Scientist: The target is bacterial ribonuclease H: MENMMKVTIYTDGACSGNPGAGGWAAVLMVADRKKEISGYEATTTNNRMELQAVIEALKCLKFSCEVDLYSDSAYVVNAFKQNWLGNWQKNGWKNAAKQDVSNKDQWQELLRLSKLHRITWHKVRGHSDNIYNNRCDELAVAAYKEAGKASKTGEK

The starting minibinder is: MKEIKIYYLNKNPPEEIKRLAEEVKKWIEEILRENPDLELEEFRFLLKSEDGKHYKLFMYLAEDGEITAFVSIAESEEEVIDFNQ

All structures and binding effects here are computed predictions, not experimental measurements. What do the binder substitutions N35Y, F43Q and R44P do together?

Colleague: Predicted affinity falls sharply, with no reliable pose, so the starting design remains the baseline. Originally, binder N35 hydrogen-bonds to target K115, F43 rests on target L116, and R44 pairs its backbone with target S64. Proline lacks an amide hydrogen and may disrupt that pairing, though its effect isn't isolated.

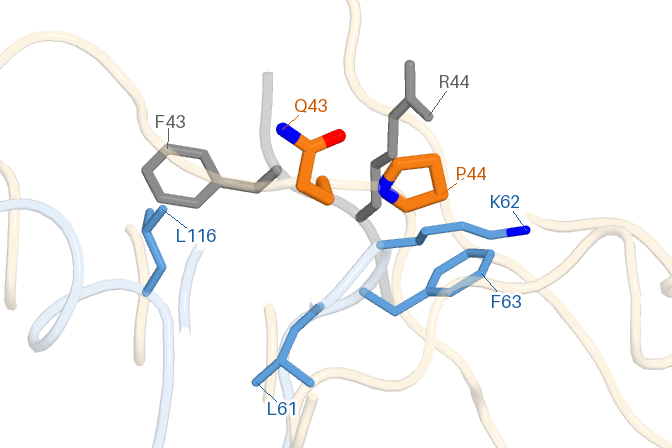
F43Q and R44P overlaid on the baseline pose, with old side chains gray, new ones orange, and target L61, K62, F63 and L116 blue. Here and below, any dashes link polar atoms that lie close in one sampled model; only those that persist from model to model count as bonds in the text.

Scientist: What about E23D, E41P and L46F?

Colleague: That variant comes out behind in the prediction, and its placement is uncertain. In the baseline, E23 grazes target M1, E41 has no stable contact, and L46 lies against target M5 and F63. Phenylalanine might crowd that spot, but any of the substitutions could be responsible.

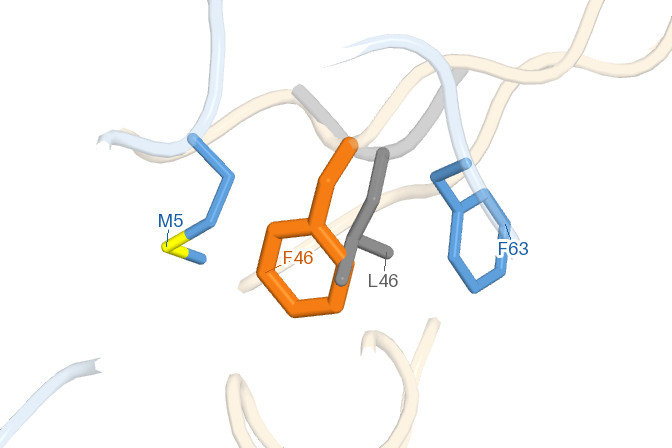
L46F beside target M5 and F63.

Scientist: And F45I alone?

Colleague: Predicted affinity falls steeply. F45, on the binder's second strand, nestles against target M1, M4 and S64. Isoleucine yields no dependable pose, suggesting that a smaller, branched side chain cannot replace the flat ring.

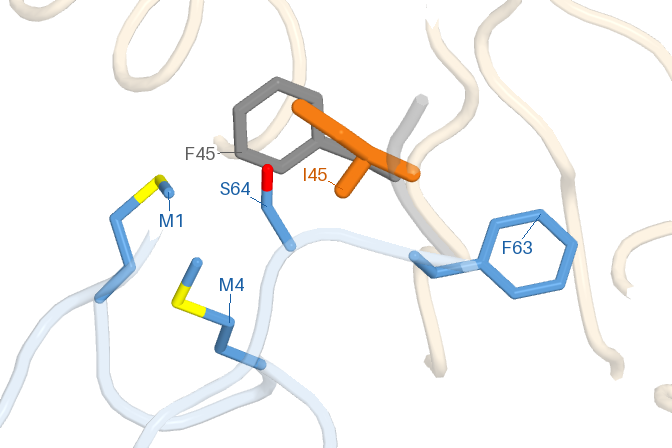
F45I on the baseline pose, with target M1, M4, F63 and S64.

Scientist: How do W27M, I31E and L46V fare?

Colleague: They come out far behind in the prediction, without a settled pose. On the baseline's first helix, W27 spans target M1, M4, H117 and R118, while I31 brushes target K115. Shrinking W27 and L46 while adding a charge plausibly weakens nonpolar packing.

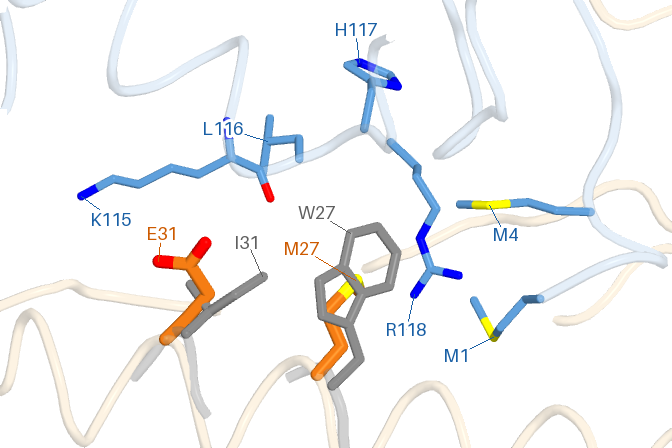
W27M and I31E on the baseline pose, with target M1, M4 and K115 through R118.

Scientist: What happens with N35Y, E41D and E79D?

Colleague: Predicted affinity rises, and this becomes the baseline. Where the binder's loop residue N35 met only target K115, tyrosine trades the hydrogen bond for packing across Q89, L111 and K115. Binder D79 keeps the salt bridge to target R33 and adds a backbone hydrogen bond to target K62, while D41 stays unengaged. Binder I31 also gains packing on target K115, and L38 on target L111 and R112. The broader coverage may help, but no substitution can be credited alone.

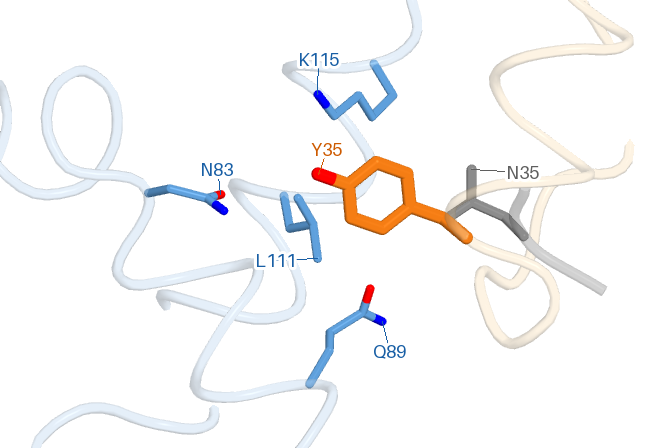
N35Y among target N83, Q89, L111 and K115.

Scientist: What does D82L do to that baseline?

Colleague: It brings a large fall in predicted affinity and an unresolved pose. Binder D82 hydrogen-bonds to target K35 through its backbone, which leucine also has, so that contact doesn't explain the loss.

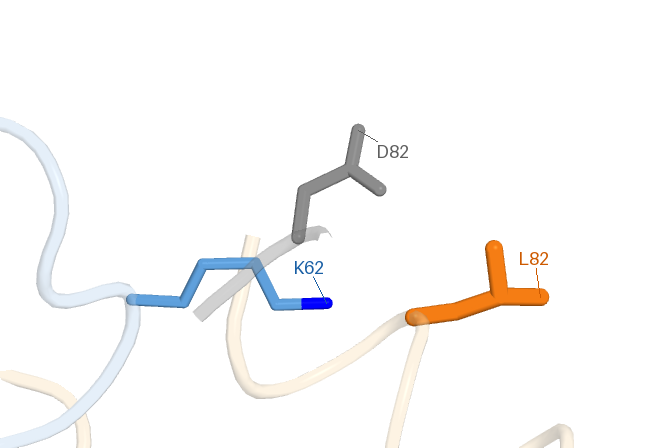
D82L on the baseline pose, near target K62.

Scientist: And Y35A, E42L and R44T?

Colleague: The prediction puts them far behind, with no trustworthy placement. Alanine removes the ring covering target Q89, L111 and K115, and threonine shortens the side chain lying on target F63. Either could matter; binder E42 only skims target L116.

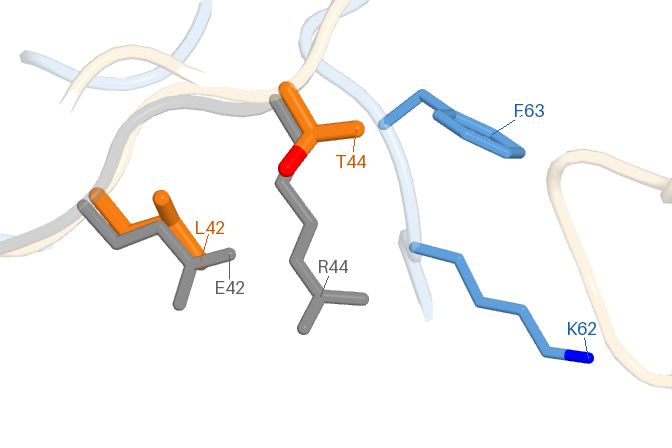
R44T and E42L near target K62 and F63.

Scientist: What about R44M by itself?

Colleague: Predicted affinity falls a long way. Methionine still touches target F63 and pairs backbones with S64, but a further hydrogen bond from its backbone to S64 disappears. Binder W27, F58 and D79 lose contacts with target R118, F63 and K62, respectively. These losses apparently outweigh the gains, which include a salt bridge from binder D41 to target R112.

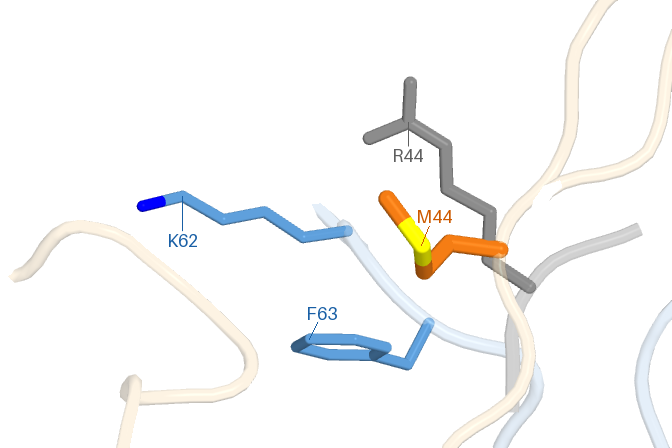
R44M beside target K62 and F63.

Scientist: How about L40Y, D82E and F83Y?

Colleague: This variant lands far behind in the prediction and has no clear pose. In the baseline, L40 touches target R112, and F83 sits against target V30, R33, K34 and K35. Every substitution adds size, so crowding is possible, though I can't say where.

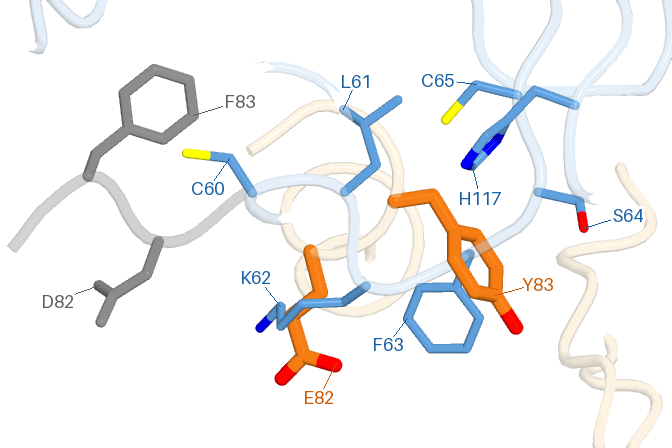
F83Y and D82E on the baseline pose, with target C60 through C65 and H117.

Scientist: What does F45L give?

Colleague: Predicted affinity falls heavily. Binder F45 contacts target S64 in this baseline, and leucine leaves the complex poorly defined. With isoleucine also unfavorable, the position seems to need more than hydrophobicity, probably the ring's shape.

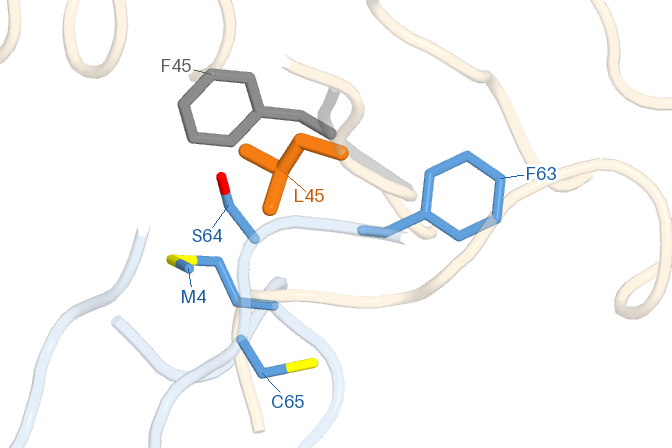
F45L on the baseline pose, with target M4, F63, S64 and C65.

Scientist: And L46W, H54N and D79N?

Colleague: They come out far behind in the prediction, lacking a reliable pose. Tryptophan may be too bulky where binder L46 meets target F63, and neutral asparagine cannot keep D79's salt bridge to target R33. Binder H54 has no lasting contact, but the effects aren't separable.

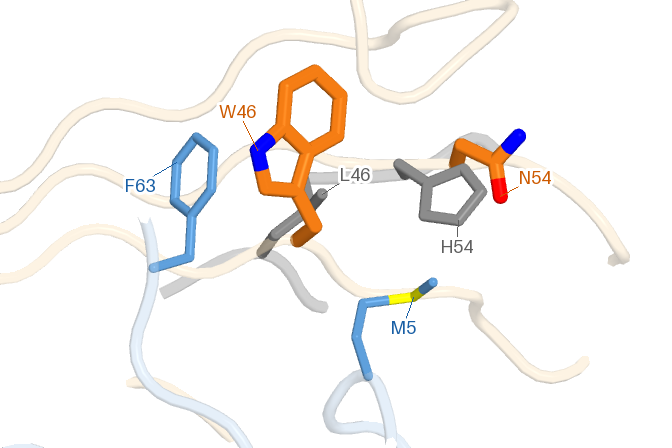
L46W and H54N on the baseline pose, with target M5 and F63.

Scientist: What is the effect of E78H?

Colleague: A steep fall in predicted affinity. The binder's loop residue E78 leans on target F63, whereas the histidine variant cannot be placed with confidence. Losing negative charge near target K62 might contribute.

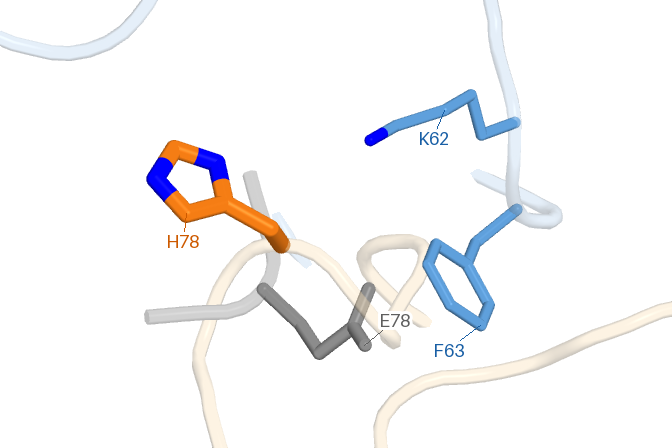
E78H on the baseline pose, near target K62 and F63.

Scientist: How does Y35R compare?

Colleague: It is far behind in the prediction, with an uncertain pose. Tyrosine covers target Q89, L111 and K115. Arginine lacks the ring and would bring positive charge near that lysine, which probably suits the patch poorly.

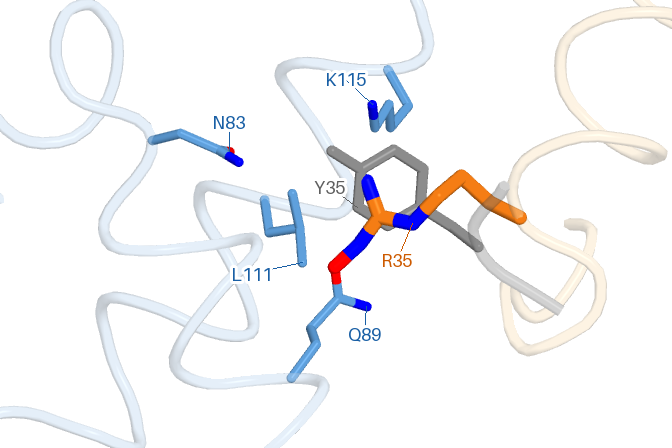
Y35R among target N83, Q89, L111 and K115.

Scientist: And F43R?

Colleague: Predicted affinity falls. This strand position exchanges packing on target L116 for a hydrogen bond to the backbone of target K115. Binder I31 loses its packing on K115, as does L38 on target L111 and R112. The polar contact seems not to repay the lost packing.

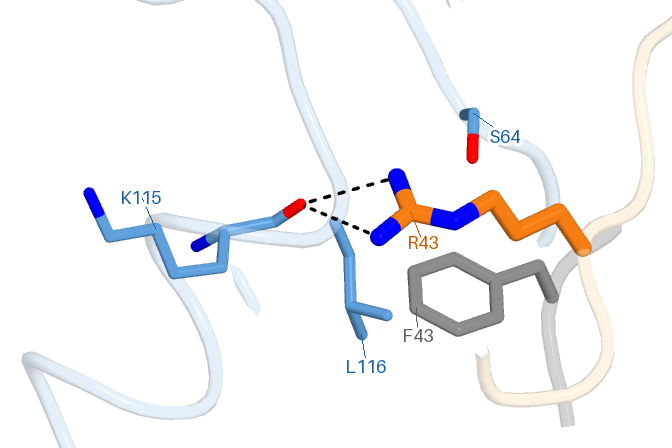
F43R with target S64, K115 and L116.

Scientist: What about E23S?

Colleague: Predicted affinity falls sharply, and no convincing pose emerges. E23, on the binder's first helix, only grazes target M1, so its contacts don't account for the result.

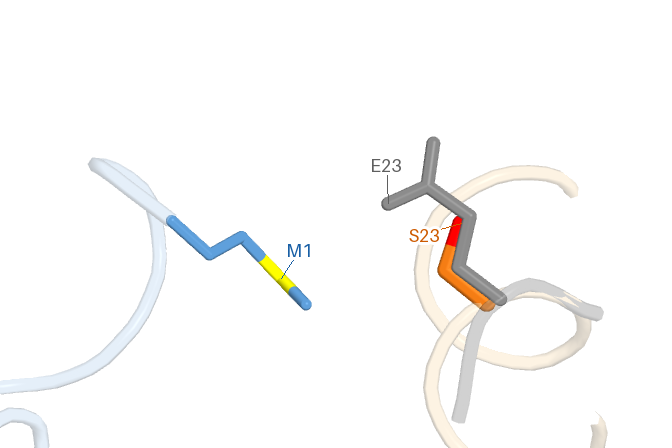
E23S on the baseline pose, near target M1.

Scientist: What does L47F do?

Colleague: It comes out ahead in the prediction and becomes the baseline. Leucine on the binder's second strand has no steady contact, but phenylalanine reaches target N3 and M4, and neighboring L46 picks up target M5. The larger ring plausibly fills spare room, offsetting contacts lost by binder I31, E78 and D79.

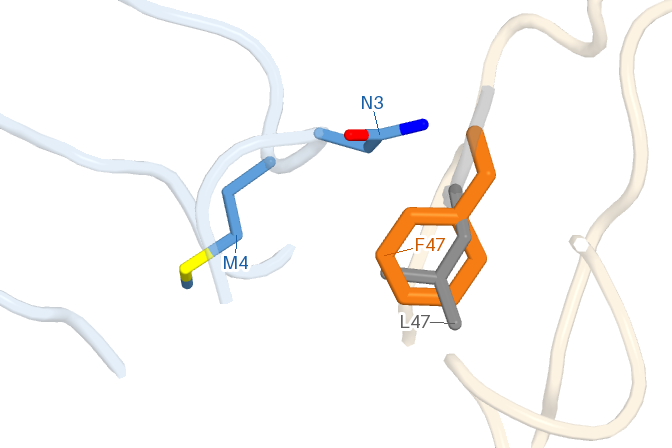
L47F beside target N3 and M4.

Scientist: And E63K?

Colleague: Predicted affinity rises, and the substitution is kept. Neither side chain at this binder loop position steadily touches the target, so the effect is presumably indirect. Binder W27 gains packing on target L116, I31 regains target K115, and Y35 hydrogen-bonds to target N83. Meanwhile, binder E16 and L20 release target N3, and L40 releases target L116. The contacts don't show why reversing the charge does this.

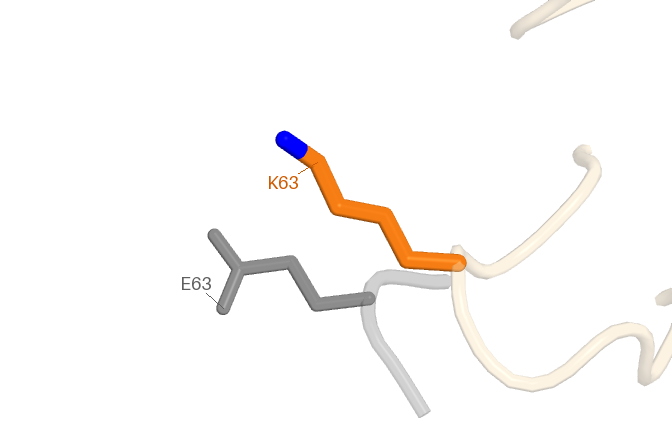
E63K, with no target residue close enough to draw.

Scientist: Which design is best overall?

Colleague: The one carrying N35Y, E41D, L47F, E63K and E79D, far ahead of the start in the prediction and with a confidently modelled interface: MKEIKIYYLNKNPPEEIKRLAEEVKKWIEEILREYPDLELDEFRFLFKSEDGKHYKLFMYLAKDGEITAFVSIAESEEDVIDFNQ

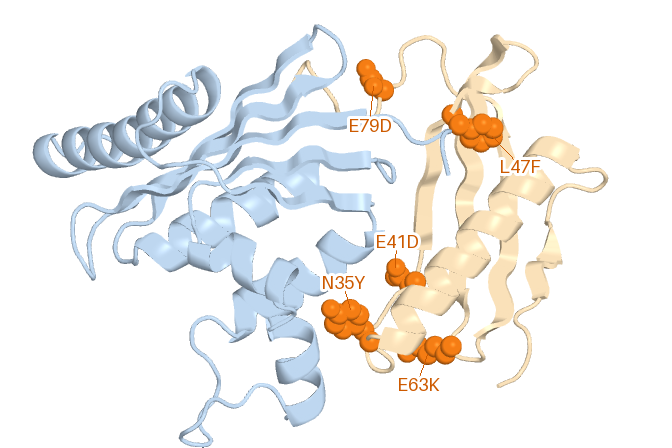
The final complex, with the target pale blue, the binder pale orange, and side chains that differ from the start as orange spheres.

Scientist: So what does this target want from a binder?

Colleague: The predictions favor broad aromatic packing, with binder W27 and F45 against target M1 and M4, F43 on target L116, and Y35 across target Q89, L111 and K115. They also prefer phenylalanine to leucine at binder position 47. Arginine is favored at 44, where the side chain lies on target F63 and the backbone pairs with S64.

In the binder's tail, the favored design keeps acidic residues at 78, 79 and 82, with D79 bridging to target R33. Nonpolar V80, I81 and F83 cover the patch around target V30, though none is varied alone.

The predictions argue against aliphatic replacements for binder F45, arginine at 35 or 43, and the substitutions R44M, E78H and D82L. They also caution against treating peripheral positions as free to change, since E23S and E63K move predicted affinity in opposite directions despite little or no direct contact.